Q: The target is beta-hydroxyacyl-ACP dehydratase from Actinomycetes, with this sequence: MTRPLEIGTAGIRKRIPHRYPIMLVDRVTELVPGERLTALKAVTCNEPWYRELPESAVDFAYPQVMVIESWCQAAGLLVTEREPNPSAPAGTVMLFGGMADIRFHREVFPGDVLEHRVRLLRAVSDAAIFEGESVVAGETVLEVGRVAVATRPATELTGAPA

The starting minibinder is: EIVKGKDYEIKLYESEDGKTITVKIIAKKWTSELFHLMNKYFLKAREIRKKKLKPDEKLLLEAFFLPELNGEIIFIAKFGPEKIN

Here is the predicted structure of the unmutated complex.
């Protein structure tokens, strides 16, 4: 039986630039290079989203925008593992485009552990196409039907140069 | 619509051809206020674009980026239509 490849927190920090408070992947529990990845994000009461809720608060759902970002970071970890020595070049970012068939099936709350599942559908010269889902306790919470991921110079986000 | 605060700037705008609604946020640091604003404007942009969908269209998140670059935080979400086949 082949042991699954795993990546701990230190390994994640070597592969993607995200840090507190937006390091949204805790561990990789399974990695099949060039094929698929499974990663975990524990959602807790200590997320920055919850810091300033009023005492009367009754809605503790983790924001959908952050669930999407967490899944995207997991996809980024699969992208960086496609190469024999996967490290992101300085001054570049991963761009996520054409995200189709995004579906949320239930809310995510503190105490939930997101299990992000990412599968490579197709690699082309300057982009990779992925699909997958996020699962909590065996129930799907997010589906991602298609997303294109490409590595581009960070200057494209700042608008300079033209 | 442009909203500025001490440590952030938020732009919510429609493309010239009316096809897309974009949220772009630039900030210097992560704060709880920033996270709430990010979620607020993400959902607002989604709803504005969703209301413009024709019966044969579904909502497409055409771009989604939340990188931190050179000590700045940049968030981009762009919503547009996709034909249902």
């Amino acid at each position: 039986m082949t042991r699954p490849l795993e990546i701990g927190t230190a390994g994640i920090r070597k592969r993607i630039p995200h840090r507190y408070p937006i390091m949204l992947v805790d561990r990789v529990t399974e990695l099949v290079p060039g094929e698929r990845l499974t990663a975990l994000k524990a959602v807790t009461c200590n997320e920055p989203w919850y810091r300033e809720l009023p005492e009367s608060a009754v809605d503790f759902a983790y924001p959908q925008v952050m669930v999407i970002e967490s899944w995207c970071q997991a996809a980024g970890l699969l992208v960086t593992e496609r190469e024999p020595n996967p490290s992101a070049p300085a001054g570049t970012v991963m761009l996520f485009g054409g995200m189709a068939d995004i579906r949320f099936h239930r809310e995510v709350f503190p105490g939930d552990v997101l299990e992000h599942r990412v599968r490579l559908l197709r690699a082309v010269s300057d982009a990779a196409i992925f699909e997958g889902e996020s699962v909590v306790a065996g129930e799907t919470v997010l589906e991602v039907g298609r997303v294109a991921v490409a590595t581009r110079p960070a200057t494209e986000l700042t608008g300079a140069p033209a | 619509e442009i909203v500025k605060g001490k440590d952030y700037e938020i732009k919510l705008y429609e493309s010239e051809d009316g096809k897309t609604i974009t949220v772009k946020i630039i900030a210097k640091k992560w704060t709880s206020e920033l996270f709430h604003l990010m979620n607020k404007y993400f959902l607002k942009a989604r709803e504005i674009r969703k209301k413009k969908l024709k019966p044969d269209e579904k909502l497409l998140l055409e771009a989604f980026f939340l990188p931190e670059l050179n000590g700045e935080i940049i968030f981009i979400a762009k919503f547009g239509p996709e034909k249902i086949n």

A: All structures and effects on binding described here are computed, not measured.

Q: What does W30R+E82D do? The binder's loop residue W30 rests on target P21 and I22, and its strand residue E82 forms a salt bridge with target R146.

A: Predicted affinity is far lower. R30 finds no lasting partner, while D82 pairs with target R103 but sits near the negatively charged target D101. Lost nonpolar contact and charge repulsion could both contribute.

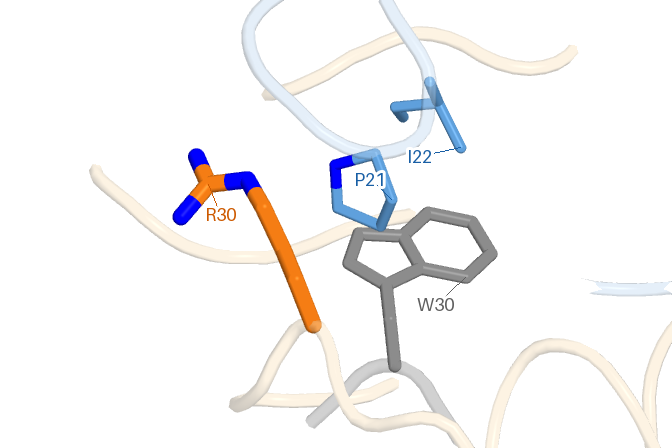
W30R beside target P21 and I22, with the old side chain gray, the new one orange and target residues blue. In every panel, a dashed line is a polar contact in that particular model; a bond that most other predictions lack is treated as absent in the text.

Q: And L66Y? Binder L66, in the fourth strand, lies against target E69.

A: Predicted affinity is essentially unchanged, so the starting design remains the running best. Y66 makes no consistent contact, suggesting that the leucine contributes little in this arrangement.

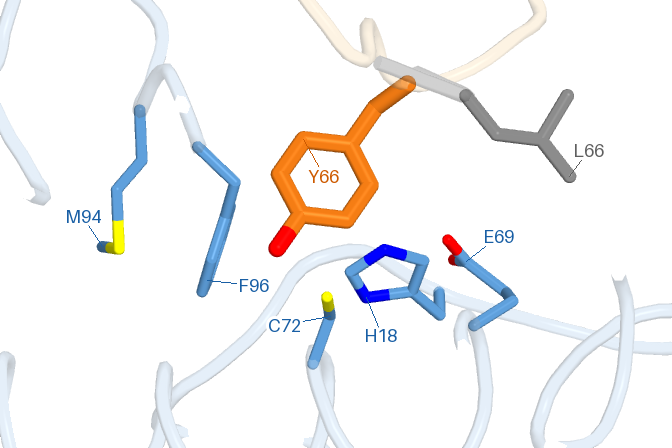
L66Y with target H18, E69 and F96.

Q: What about H36E+E82W? H36, in the binder's first helix, touches target W49 and hydrogen-bonds to its backbone; binder E82 pairs with target R146.

A: This is a large predicted loss, with no reliable placement of the binder. Glutamate cannot donate a hydrogen bond as histidine can, and tryptophan cannot form a salt bridge, so either might be responsible.

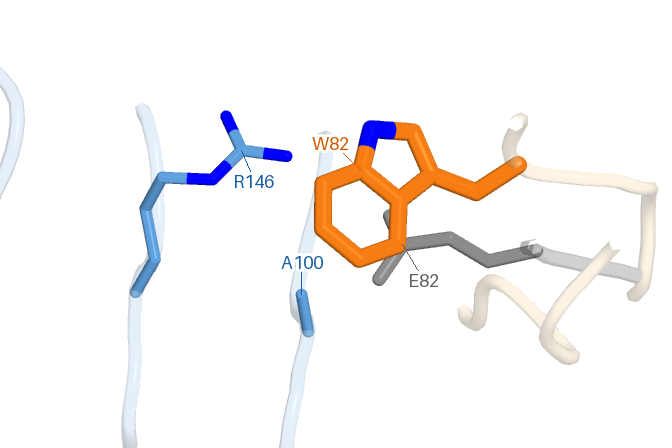
E82W with target A100 and R146.

Q: In the binder's fourth strand, A63 only grazes target F96 and G97. How does A63R fare?

A: Predicted affinity holds about level, and the running best stays. R63 forms a salt bridge with target E69 and contacts target C72 and M99. However, the binder moves and loses hydrogen bonds to target Q64 and G98, which may cancel the benefit.

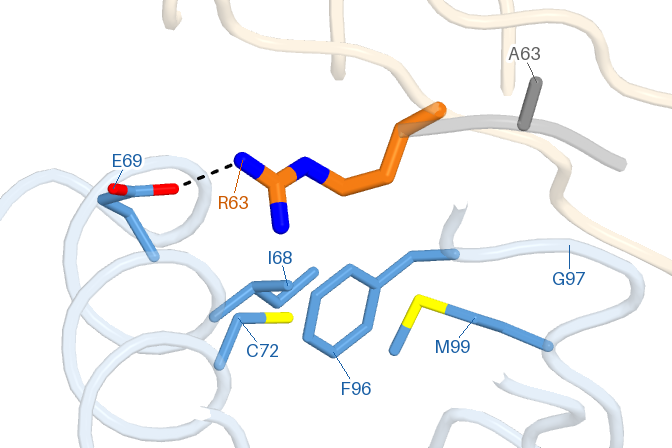
A63R with target E69, C72 and M99.

Q: What happens with R46H+F64Y? The binder's helical R46 hydrogen-bonds to target Q64. Its strand residue F64 nestles against target V65, I68, E69 and M99, with a backbone bond to target F96.

A: Predicted affinity is lower. H46 has no stable partner, and Y64 lies against target L95 and L157 in a shifted complex. The added hydroxyl may fit poorly in the largely nonpolar original site, though the two substitutions cannot be separated.

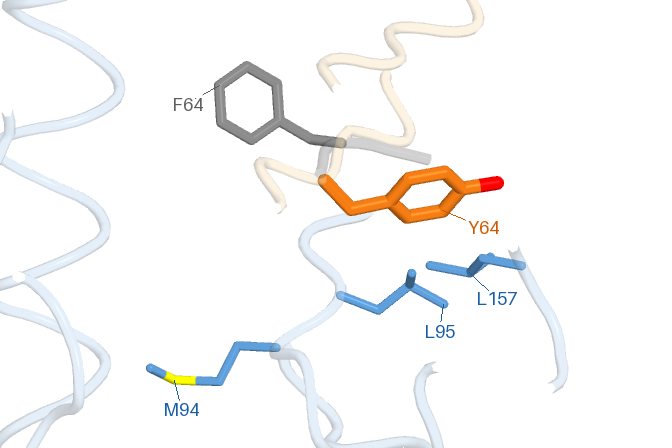
F64Y with target M94, L95 and L157, the old binder overlaid on the new pose.

Q: And F65P+L66K? Along that strand, binder F65 contacts target L95 and L157, and binder L66 meets target E69.

A: The result is a predicted loss. The binder repositions, P65 just brushes target E69, and K66 engages nothing consistently. Proline removes an aromatic ring and a backbone hydrogen-bond donor, which could disturb the strand.

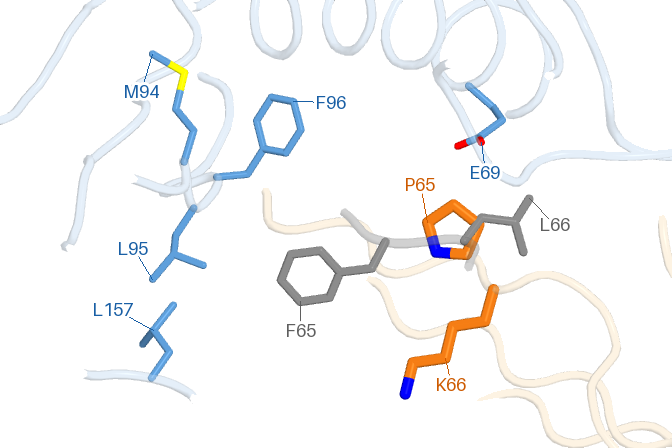
F65P+L66K with target E69, L95 and L157.

Q: The binder's helical N39 touches target W49, P63 and V65. What does N39Y do?

A: Predicted affinity is higher, and this mutant becomes the running best. Y39 keeps those neighbors and adds a hydrogen bond to the backbone of target Q64. Its ring probably covers this nonpolar patch better while offering a polar tip. The binder also resettles, changing several strand contacts and drawing its W30 away from target P21 and I22.

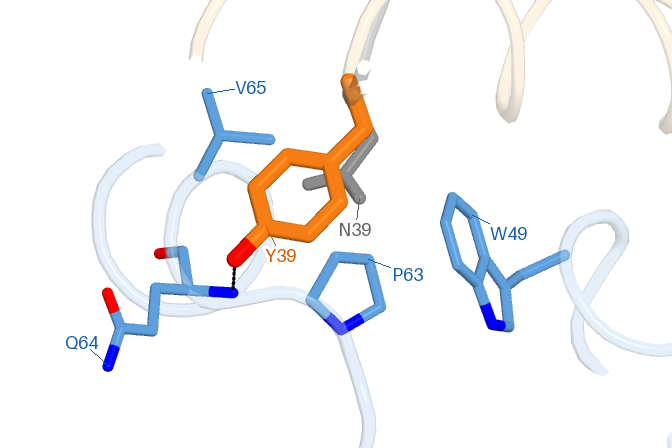
N39Y with target W49, P63, Q64 and V65.

Q: With Y39 in place, what about E14L+L66F? E14, in the binder's second strand, has no regular target partner, and binder L66 now touches target V93 and L157.

A: Predicted affinity is much lower, and no dependable complex emerges. Tyrosine at binder position 66 was tolerated earlier, so bulk alone is an incomplete explanation; the altered arrangement or L14 may matter.

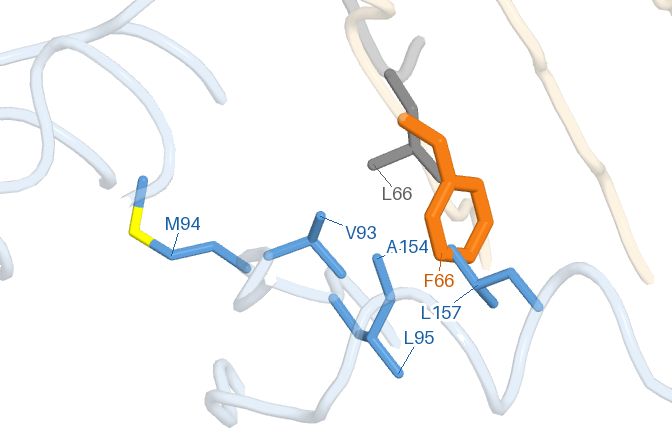
L66F overlaid on the earlier pose, with target V93, A154 and L157.

Q: And E14M+H36E? Binder E14 makes no persistent contact, while binder H36 still touches target W49 and bonds to its backbone.

A: Again the predicted loss is large, and the binding arrangement is uncertain. Both mutants containing H36E behave this way, which points toward the histidine, but so do both that replace binder E14.

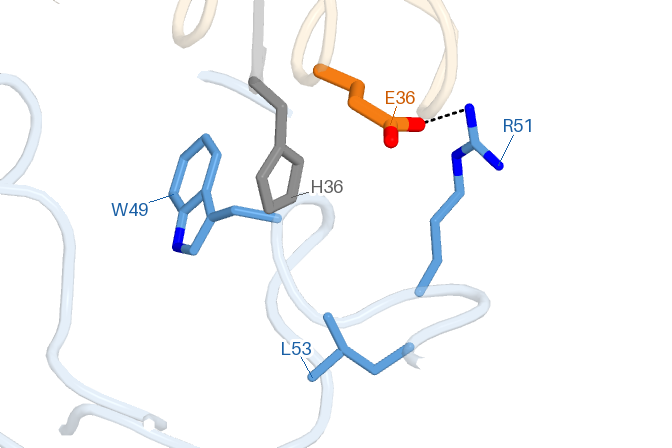
H36E with target W49, R51 and L53.

Q: How does F64Q+P67G compare? In the fourth strand, binder F64 now contacts target L95 and F96, and binder P67 contacts target P17 and H18.

A: Predicted affinity is lower. The binder's Q64 hydrogen-bonds to target E69 and the backbone of target F96, while its G67 only skims target I22. The binder also moves, and its Y39 loses the bond to the target backbone. New polar bonds apparently fail to make up for the lost rings.

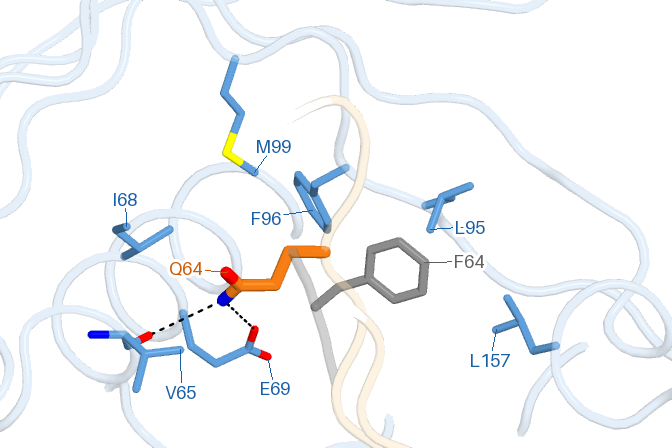
F64Q with target E69, L95 and F96.

Q: What about R46Q+E62D? The binder's helical R46 bonds to target Q64, and its strand residue E62 lies against target G97.

A: This brings a predicted gain, and both substitutions join the running best. Q46 has no lasting contact, so the arginine's bond seems dispensable. D62 stays against target G97 and adds a hydrogen bond to the backbone of target G98. A shorter side chain may suit this glycine stretch, although neither substitution appears alone.

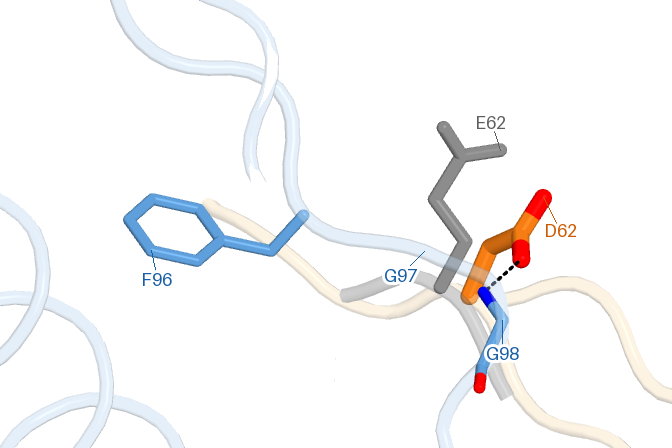
E62D with target F96, G97 and G98.

Q: Binder Y39 touches target W49, P63 and V65 and bonds to the backbone of target Q64. What does reverting it with Y39N do?

A: Predicted affinity is lower. N39 keeps the three neighbors but loses the hydrogen bond, and the binder shifts. Together with the forward substitution, this supports a contribution from the tyrosine itself.

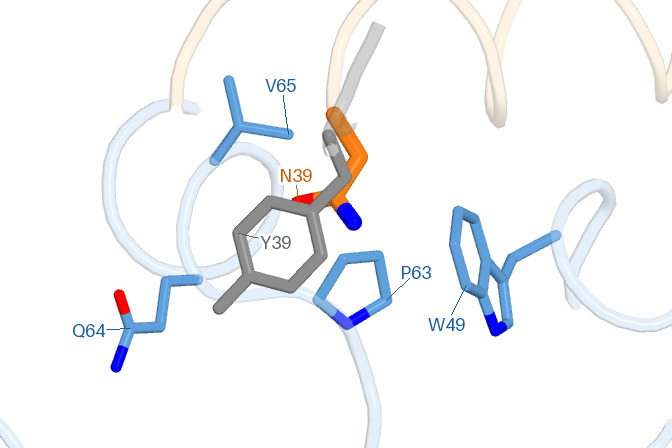
Y39N with target W49, P63, Q64 and V65.

Q: And K58Y+E82Q? These binder strand residues form salt bridges, K58 with target D101 and E82 with target R146.

A: Predicted affinity is far lower. In a displaced complex, Y58 makes only glancing contact with target I102 and R103, and Q82 hydrogen-bonds to target D101. Neutral side chains probably cannot replace the complementary charges.

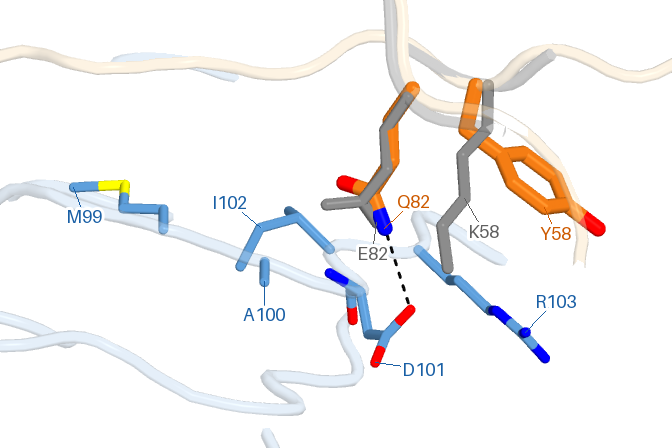
K58Y+E82Q with target D101, I102 and R103, the old binder overlaid on the new pose.

Q: What happens with H36L+L60T? Binder H36 engages the side of target W49 and its backbone, and the binder's strand residue L60 rests on target G98.

A: A large predicted loss follows, with no trustworthy pose. Leucine, like glutamate, lacks histidine's ring and side-chain donor, though the smaller, more polar T60 could also be at fault.

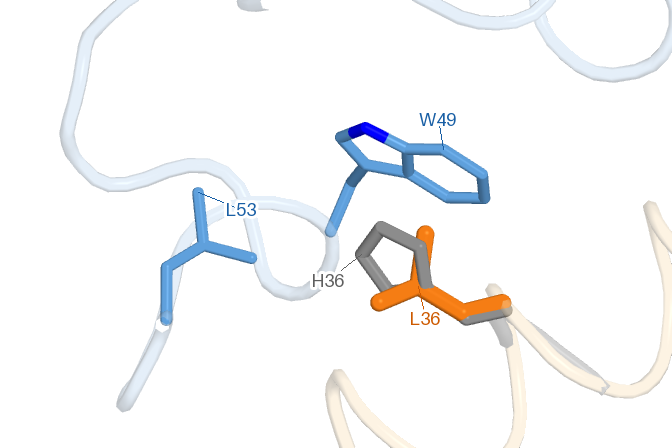
H36L overlaid on the earlier pose, with target W49 and L53.

Q: Binder F65 now lies against target I22, M66 and E69. How does F65R fare?

A: Predicted affinity is much lower, and the binder cannot be placed with confidence. This substitution acts alone. Despite the nearby target glutamate, the site seems to need a nonpolar ring more than a positive charge, which also fits the earlier result with proline.

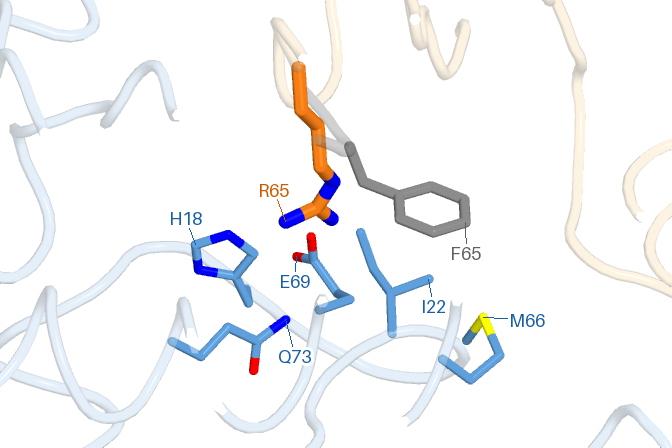
F65R overlaid on the earlier pose, with target I22, M66 and E69.

Q: What about L61V+I73P? Binder L61 touches target M99 and makes backbone bonds with target G98 and M99. I73, in the binder's fifth strand, contacts target P21 and I22.

A: The predicted loss is large, and no convincing complex forms. Valine has less reach than leucine and proline can disrupt a strand, but their shares are unknown.

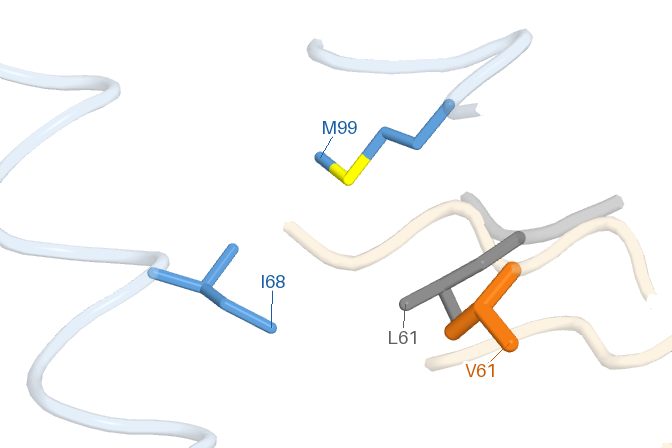
L61V overlaid on the earlier pose, with target I68 and M99.

Q: And A63E+P67R? In the fourth strand, binder A63 has a backbone bond with target F96, and binder P67 touches target P17 and H18.

A: Predicted affinity is higher, making this the running best. E63 lies against target L95, R67 keeps the proline's neighbors, and binder W30 returns to target P21 and I22. Neither new charge forms a salt bridge with the target, and the contacts do not clearly explain the gain.

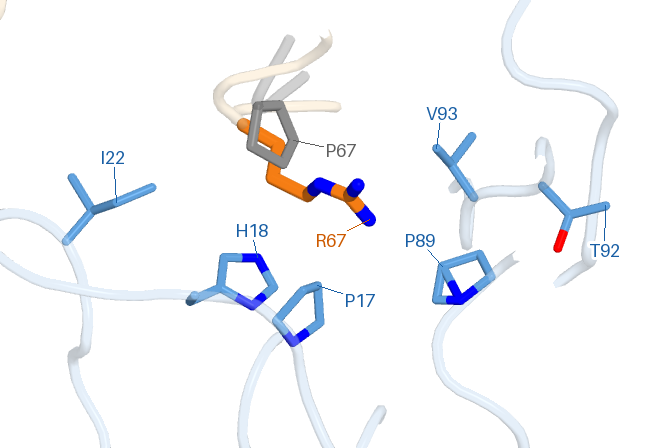
P67R with target P17, H18 and I22.

Q: Which design is best overall?

A: The one carrying N39Y+R46Q+E62D+A63E+P67R, whose predicted affinity is far higher than the starting design's and whose modelled interface is confident: EIVKGKDYEIKLYESEDGKTITVKIIAKKWTSELFHLMYKYFLKAQEIRKKKLKPDEKLLLDEFFLRELNGEIIFIAKFGPEKIN

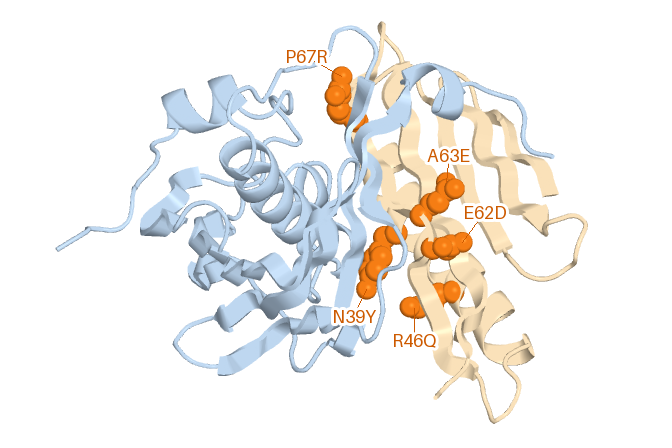
The final complex, with the target pale blue, the binder pale orange and side chains that differ from the start as orange spheres.

Q: What does this target want from a binder?

A: The predictions favor a helix covering the target patch around W49, P63 and V65. Tyrosine at binder position 39 has the clearest support, with binder H36 bonding to the target backbone and binder W30 and F35 covering target P21 and I22.

They also favor a strand that pairs its backbone with target F96, G98 and M99, carrying nonpolar side chains at binder L61, F64 and F65. Binder K58 and E82 supply charges opposite target D101 and R146. Binder Q46 with D62, and E63 with R67, are supported only as pairs.

The main things to avoid are arginine at binder position 65 and reverting binder Y39. With less certainty, since these changes come in combinations, the predictions also disfavor replacing binder H36 or F64, disturbing the salt bridges, and putting proline into the contacting strands.